The starting design is a nanobody that sits against the protein component of bacterial ribonuclease P, making contact mainly through CDR2 and CDR3. All structures and outcomes here are a model's predictions of how the two bind, not measurements.

Target: MKKFALEKQQRIKREAEFKKIMEKGKSYADKYLVVYVLEKSSQINPLTSSSKEVTQEGESRLPRMGLSVSRRIGKAVIRNRIKRWMREVFRLHQSRLKDRMEIILIARSSAKELVDYFEMEKRILHLWGKARIVRN

Starting design: QVKLQESGGGLVQPGESLTLSCAVSVRSLSIFRVGWYRQAPGKQREMVASIFNNGNTEYLDSVKGRFTVSRDNTKNTVKLQMNSLKPEDTAIYYCNANFVSARGSTDYWGQGTQVTVSS

Structure prediction before any mutation:
């Protein structure tokens, strides 16, 4: 059985996409993290009302996530550990997310206070709930 | 290089109002999250108010309803309207701009402006 790995297309890496999501999306924050969320729009043909929007790009229902980690957190080793936790939470819990969500997850400087994966998981899931991007 | 310059601080009586302003030397403010932090003597710097790229705001609980943050992306300015000031609001207030990219995020700070509310 194959684990749910992060597909290449699920990673948001381009600066233009970061800018778009942050400008058009909604934001939510706590002491440690900021999340921007944007639902990738679908184009519905008004004449047919068919589900063409679902497959316009093909297979783009999967949620996508981009990461950014504050430089004030510390050295690269610490920042990379924080990034790994953030990616792992997304990988393990992405099935909970609504279709077509695009997410920018930002670790604030205080995120260095989180001591393990489970603290990061708790904070991320809380923000996803607050952002109402989790399936009911 | 991003430079921030605060103004509008001063000495006031309890219950009075002040407006802080911050000029941000950037090409476009719209790509930044901006806001205000404060630091009282002997305390850590704390977020007071911030306003996100999309216009959403966040406030420290103790200032909700009294303080209002705003931004003008055409003038590259950030303002903090502070009403019903209390002695516990006495601090140095810092303008902050945060730039987020795929490679990381960076905070830029002004030099600070003193707000003193006499006790």
């Amino acid at each position: 059985m194959k684990k749910f790995a992060l597909e290449k297309q699920q990673r948001i890496k381009r600066e233009a996409e970061f800018k778009k999501i942050m400008e058009k999306g909604k934001s939510y924050a706590d002491k440690y993290l900021v999340v921007y969320v944007l639902e990738k729009s679908s184009q519905i043909n008004p004449l047919t009302s068919s589900s063409k929007e679902v497959t316009q790009e093909g297979e783009s229902r999967l949620p996508r996530m981009g990461l950014s980690v504050s430089r004030r957190i510390g050295k690269a080793v610490i920042r990379n550990r924080i990034k790994r936790w953030m990616r792992e939470v997304f990988r393990l819990h992405q099935s909970r997310l609504k279709d077509r969500m695009e997410i920018i997850l930002i670790a604030r400087s205080s995120a260095k206070e989180l001591v393990d994966y489970f603290e990061m998981e708790k904070r991320i899931l809380h923000l996803w709930g607050k952002a109402r991007i989790v399936r009911n | 290089q991003v430079k921030l310059q605060e103004s509008g601080g001063g000495l006031v009586q309890p219950g009075e109002s002040l407006t802080l302003s911050c000029a941000v030397s950037v090409r476009s403010l719209s790509i930044f999250r901006v806001g205000w932090y404060r630091q009282a003597p002997g305390k850590q710097r704390e977020m007071v108010a911030s306003i996100f790229n999309n216009g959403n705001t966040e406030y420290l609980d103790s200032v909700k309803g009294r303080f209002t943050v705003s931004r003008d992306n055409t003038k590259n300015t950030v303002k903090l309207q502070m009403n019903s000031l209390k002695p516990e609001d006495t601090a140095i207030y810092y303008c902050n701009a945060n730039f987020v990219s795929a490679r990381g995020s960076t905070d830029y700070w002004g030099q600070g402006t003193q707000v003193t509310v006499s006790s």

Residues are numbered sequentially along each chain, not by an antibody scheme. The nanobody's Phe52 lies on the target's strand residues Ser27, Val34 and Tyr36, while its Glu58 forms a salt bridge with target Arg108. In CDR3, Val100 rests against target Phe18, Met22 and Ile106, and the loop then hydrogen-bonds along the target from Ser68 to Arg71.

Each candidate carries substitutions in the nanobody and is compared with the template, the best design so far.

## Candidate 1: Asn53Ile + Ser105Tyr

Asn53 in CDR2 touches target Met22 and hydrogen-bonds to target Tyr36. Ser105 in CDR3 hydrogen-bonds along the target's Ser68 to Arg71 stretch. Computed binding goes down, and the starting design remains the template. No reliable pose emerges, so lost polar contacts and crowding by tyrosine are only possible explanations.

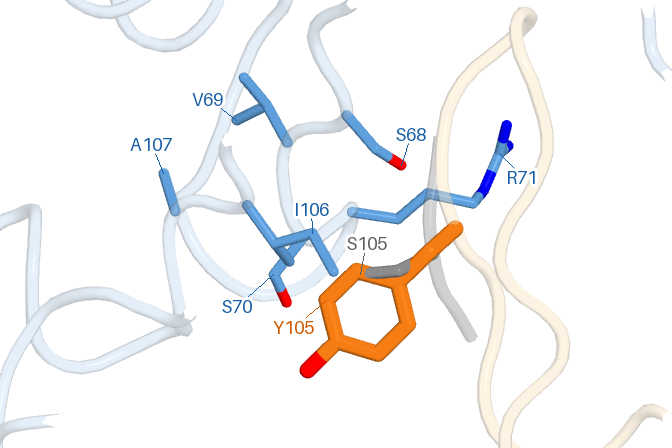
Ser105Tyr near target Ser68 to Arg71, with the old side chain gray, the new one orange and target residues blue. Dashes in these pictures mark polar contacts in a single prediction; the text follows the consensus of the predictions, so the two can differ.

## Candidate 2: Ile31Val + Ser101Phe

Ile31 in CDR1 leans on target Lys19, and the backbone of Ser101 in CDR3 bonds to target Ser68. The pair is expected to hurt badly and is dropped. The model cannot place this nanobody with confidence. A phenyl ring may be too large at 101, though the shorter residue at 31 could also contribute.

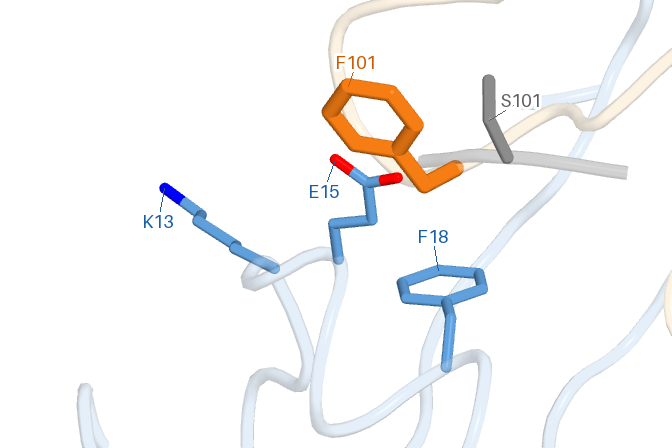
Ser101Phe beside target Lys13, Glu15 and Phe18.

## Candidate 3: Asn98Asp + Phe99Arg

Neither of these CDR3 residues has a stable contact with the target. Computed binding goes up sharply, making this the new template.

Asp98 hydrogen-bonds to target Ser70 and forms a salt bridge with target Arg72, while Arg99 pairs with target Glu15. The nanobody also shifts: its Ser28 and Ser30 reach target Glu23, its Arg33 leaves the like-charged target Arg108, and its Phe52 slides off target Ser27 and Tyr36. Matching charges probably drives the gain, but the credit cannot be divided between the substitutions.

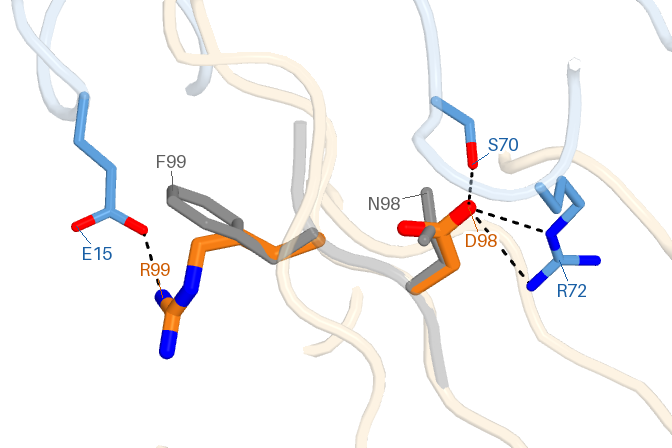
Asn98Asp + Phe99Arg with target Glu15, Ser70 and Arg72, the old binder laid onto the new pose.

## Candidate 4: Ser30Tyr + Asn53His

Ser30 in CDR1 hydrogen-bonds to target Glu23, and Asn53 now bonds to the backbone of target Met22. With both replaced, computed binding goes down, so the template stays. Tyr30 and His53 touch the same helix residues but without those hydrogen bonds, suggesting that the added ring contact does not make up for them here.

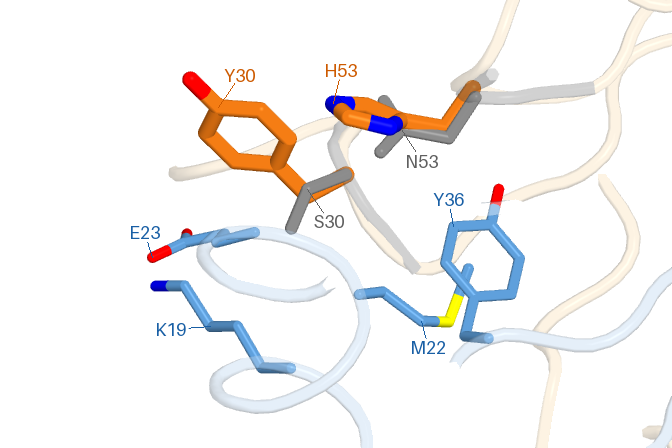
Ser30Tyr + Asn53His among target Lys19, Met22, Glu23 and Tyr36.

## Candidate 5: Asn56Thr

Asn56 in CDR2 only grazes target Ala29 and Arg108. The substitution is expected to help and joins the template. Thr56 settles against target Val34 and Arg108. Its branched side chain carries a methyl group, which probably suits valine and the aliphatic part of arginine better than an amide does.

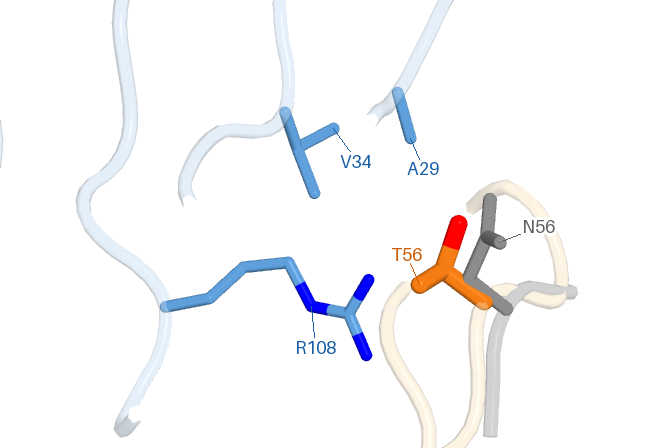
Asn56Thr next to target Ala29, Val34 and Arg108.

## Candidate 6: Arg33Gln

Arg33 in CDR1 hydrogen-bonds to target Ser109. Computed binding holds about level, and arginine is kept. Gln33 merely brushes target Arg72, so the original bond appears dispensable, or its loss is offset by removing a positive charge near a basic surface.

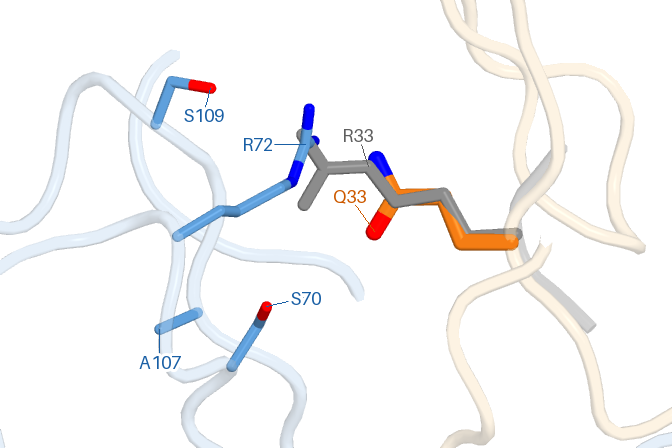
Arg33Gln with target Ser70, Arg72, Ala107 and Ser109.

## Candidate 7: Arg33Gly + Asp98Ser

Arg33 bonds to target Ser109, and in this template Asp98 bonds to target Ser70. Computed binding goes down steeply, and neither substitution is kept. Gly33 makes no lasting contact, Ser98 hardly reaches target Arg72, and the nanobody's Ser28 and Ser30 release target Glu23. Since glutamine is tolerated at 33, losing Asp98 is the likelier cause, although glycine could also loosen the loop.

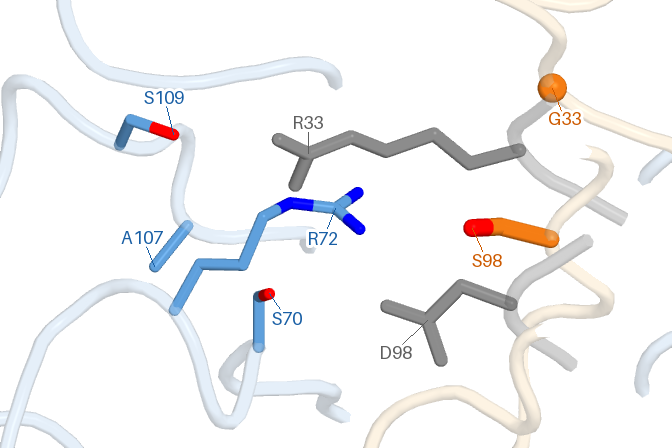
Arg33Gly + Asp98Ser near target Ser70, Arg72, Ala107 and Ser109.

## Candidate 8: Phe52Met + Ala102Asp

Phe52 covers target Val34, Ile106 and Arg108, while Ala102 in CDR3 touches target Lys13 and Phe18. The pair is expected to make little difference and is not adopted. Met52 retains only Ile106, and the nanobody's Tyr37 leaves target Arg72. Asp102 keeps alanine's contacts and adds a salt bridge to target Arg11, so gains and losses may cancel.

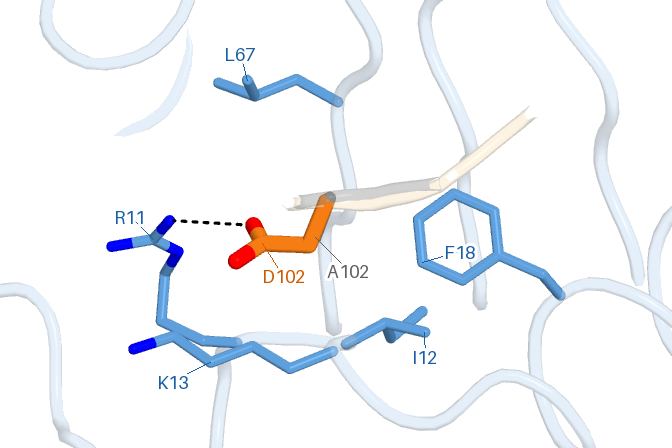
Ala102Asp among target Arg11, Lys13 and Phe18.

## Candidate 9: Glu58Gln + Arg99Glu

Glu58 in CDR2 pairs with target Arg108 and hydrogen-bonds to target Ser109. Arg99 pairs with target Glu15. Together the substitutions are expected to hurt severely, leaving the template unchanged.

The nanobody shifts, with Gln58 moving to target Ala29 and Glu99 finding no regular partner. CDR1 loses target Glu23, and the nanobody's Arg33 again approaches target Arg108. Neutralizing one charge and reversing the other plausibly removes attractions that hold the pose.

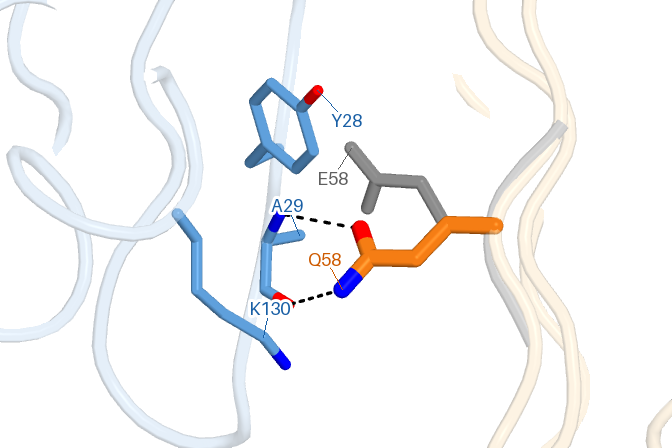
Glu58Gln with target Tyr28, Ala29 and Lys130, the old binder laid onto the new pose.

## Candidate 10: Ser30Tyr + Ser101Asp

Ser30 bonds to target Glu23, and Ser101 reaches target Ser68 through its backbone. Computed binding is essentially unchanged, and the template stands. Asp101 preserves the backbone bond, while Tyr30 lies on target Met22 and Glu23 and bonds to the Met22 backbone. Elsewhere, the nanobody's Asp107 gains a salt bridge to target Arg71, but its Ser28, Tyr37 and Asn53 lose contacts. These exchanges may balance out.

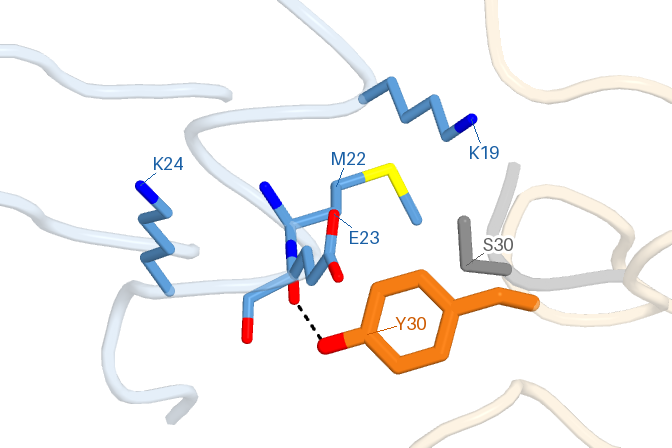
Ser30Tyr beside target Lys19, Met22, Glu23 and Lys24.

## Candidate 11: Glu58Ala + Asp98Asn

Glu58 engages target Arg108 and Ser109, and Asp98 engages target Ser70. Computed binding goes down a long way, and both acids stay. There is no dependable pose to inspect. Each substitution removes a negative charge near target arginines, a plausible cause, but their separate effects are unknown.

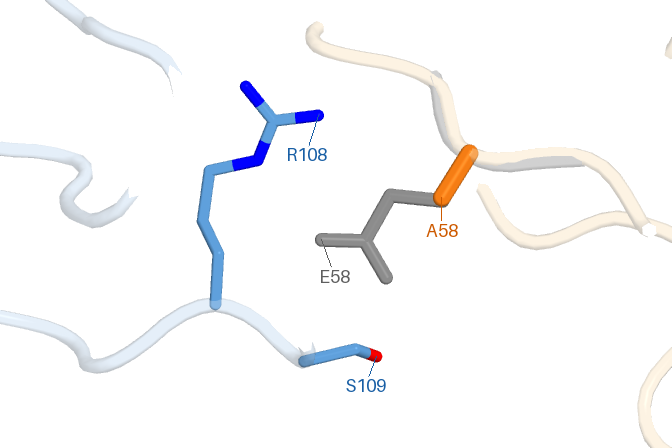
Glu58Ala with target Arg108 and Ser109, the variant laid onto the earlier design's pose.

## Candidate 12: Ser101Asp + Ser105Ala

Ser101 makes its backbone bond to target Ser68, and Ser105 now rests against target Ser70. Computed binding goes up, and both substitutions enter the template.

Asp101 keeps the Ser68 bond, and the backbone of Ala105 bonds to target Arg71. The nanobody's Tyr37 and Asn53 lose contacts with target Arg72 and Met22, respectively. Alanine may let the loop sit closer, while aspartate may suit the target's overall positive charge. Asp101 brings no net gain alongside Tyr30, which hints at a role for Ala105 without isolating it.

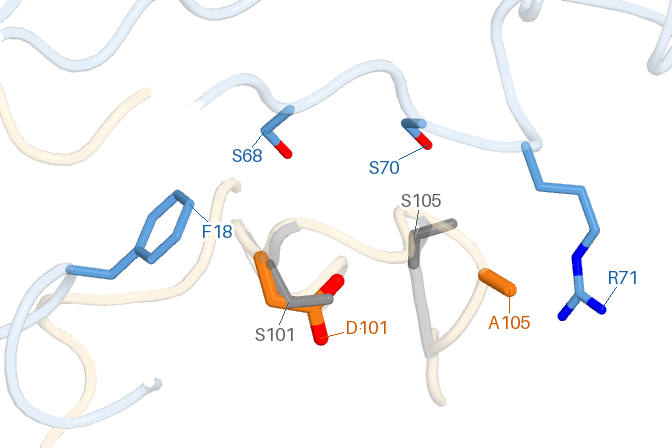
Ser101Asp + Ser105Ala with target Phe18, Ser68, Ser70 and Arg71.

## Candidate 13: Ala105Val

Ala105 bonds to target Arg71 through its backbone. Valine here is expected to hurt greatly, so alanine remains. The model finds no convincing pose. Because this substitution comes alone, the loss can be assigned to position 105. A branched side chain probably crowds the close backbone approach, in keeping with the earlier tyrosine candidate.

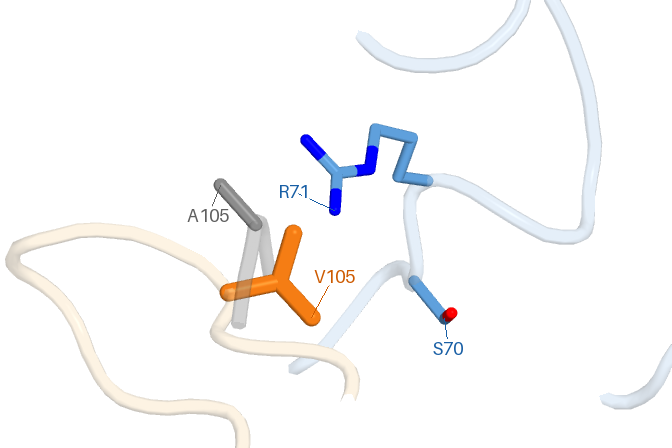
Ala105Val near target Ser70 and Arg71, the variant laid onto the earlier design's pose.

## Candidate 14: Asp98Gln + Ala102Met

Asp98 bonds to target Ser70, and Ala102 sits against target Lys13 and Phe18. Computed binding goes down heavily, and the pair is discarded. The pose is too uncertain to show why. The loss of Asp98 is again a suspect, though methionine may also be too long for a site that accommodates alanine or aspartate.

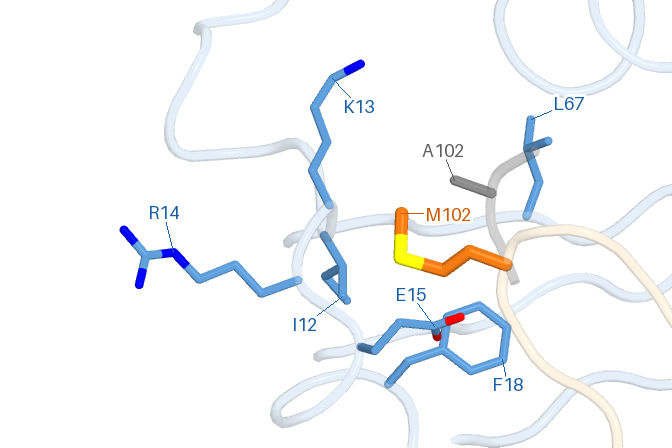
Ala102Met among target Lys13, Arg14, Glu15 and Phe18.

## Candidate 15: Asn54His + Asp107Pro

Asn54 in CDR2 touches and hydrogen-bonds to target Ser27 and Tyr36. Asp107 in CDR3 forms salt bridges with target Arg71 and Arg72. This combination is expected to hurt and is set aside.

His54 stays on Ser27 and Tyr36 and reaches the target backbone at Met22 and Gly25. Pro107 still touches Arg72 but cannot form salt bridges. The nanobody's Asp98 now pairs with that arginine, yet its Arg33 comes close too, and its Thr56 loses target Val34 and Arg108. The missing charge and looser CDR2 packing probably outweigh the new bonds.

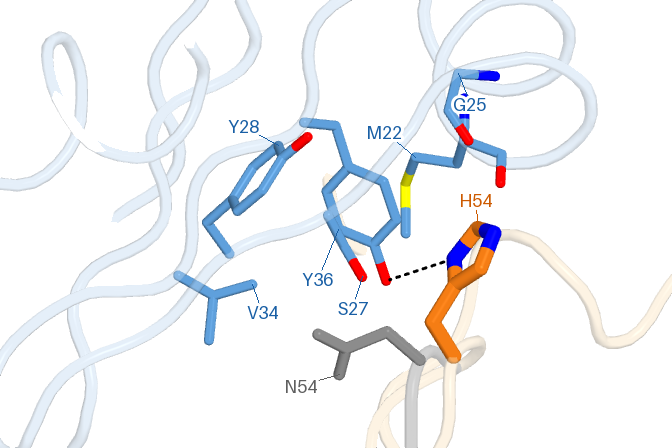
Asn54His with target Met22, Gly25, Ser27 and Tyr36.

## Candidate 16: Asp98Tyr + Val100Arg

Asp98 bonds to target Ser70, while Val100 nestles among target Phe18, Met22 and Ile106. Computed binding goes down drastically, and the template is retained. No trustworthy pose results. Arginine would put a long, charged side chain in a hydrophobic patch, and tyrosine removes the acid at 98, so either could be responsible.

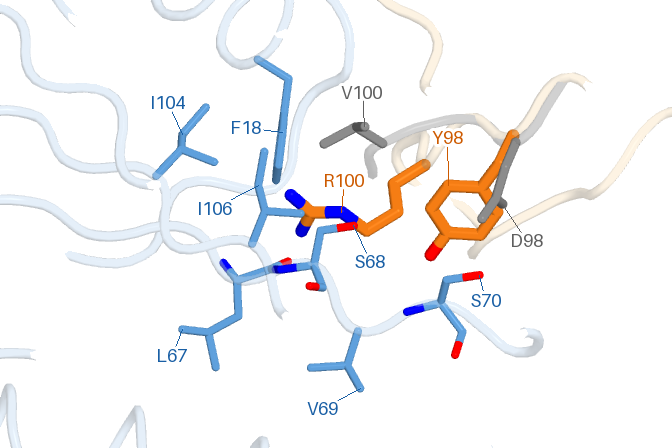
Asp98Tyr + Val100Arg near target Phe18, Ser70 and Ile106, the variant laid onto the earlier design's pose.

## Candidate 17: Ser30Thr

Ser30 touches and hydrogen-bonds to target Glu23. The substitution is expected to be roughly neutral, and serine stays. Thr30 lies against target Met22 and Glu23, while both it and the nanobody's Ser28 lack the former bonds to Glu23. As with Tyr30 in candidate 10, contact with Met22 may compensate.

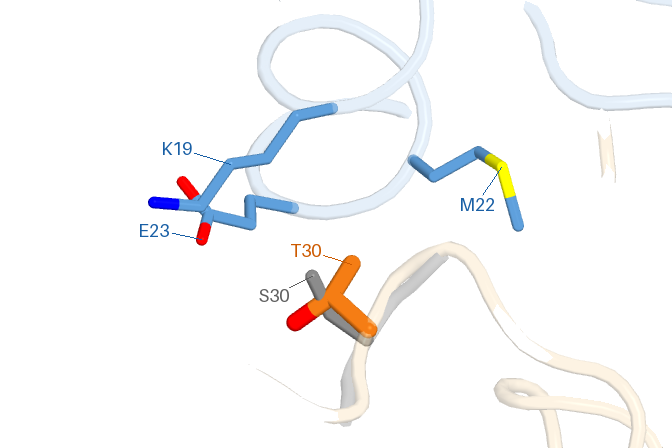
Ser30Thr beside target Lys19, Met22 and Glu23.

## What the target wants

The best design is candidate 12, carrying Asn56Thr + Asn98Asp + Phe99Arg + Ser101Asp + Ser105Ala. Its computed binding is far above that of the starting design, and its interface is predicted with confidence.

Final design: QVKLQESGGGLVQPGESLTLSCAVSVRSLSIFRVGWYRQAPGKQREMVASIFNNGTTEYLDSVKGRFTVSRDNTKNTVKLQMNSLKPEDTAIYYCNADRVDARGATDYWGQGTQVTVSS

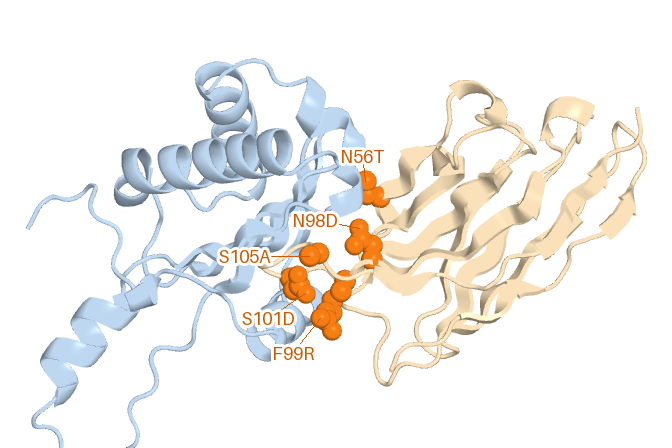
The whole final complex, with the target pale blue, the binder pale orange and the side chains that differ from the start as orange spheres.

The predictions favor acidic nanobody residues facing the target's basic surface: Glu58 at target Arg108 and Ser109, Asp98 at target Ser70, and Asp107 at target Arg71 and Arg72. Every candidate that removes one of these acids loses computed binding, though always with a second substitution present. Arg99 belongs to the most favorable pair, but its salt bridge to target Glu15 is not a steady feature of the final interface.

Between the charges, the modelled interface relies on nonpolar contact, with Val100 on target Phe18, Met22 and Ile106, and Phe52 and Thr56 on target Val34 and Arg108. Asn54 adds hydrogen bonds to target Ser27 and Tyr36. Positions 30 and 33 appear more forgiving.

Where CDR3 binds through its backbone, the predictions favor compact residues: Asp101, Gly104 and especially Ala105. They argue against branching or bulk at 105 and, less directly, against an aromatic ring at 101, a long side chain at 102 or a charge at 100.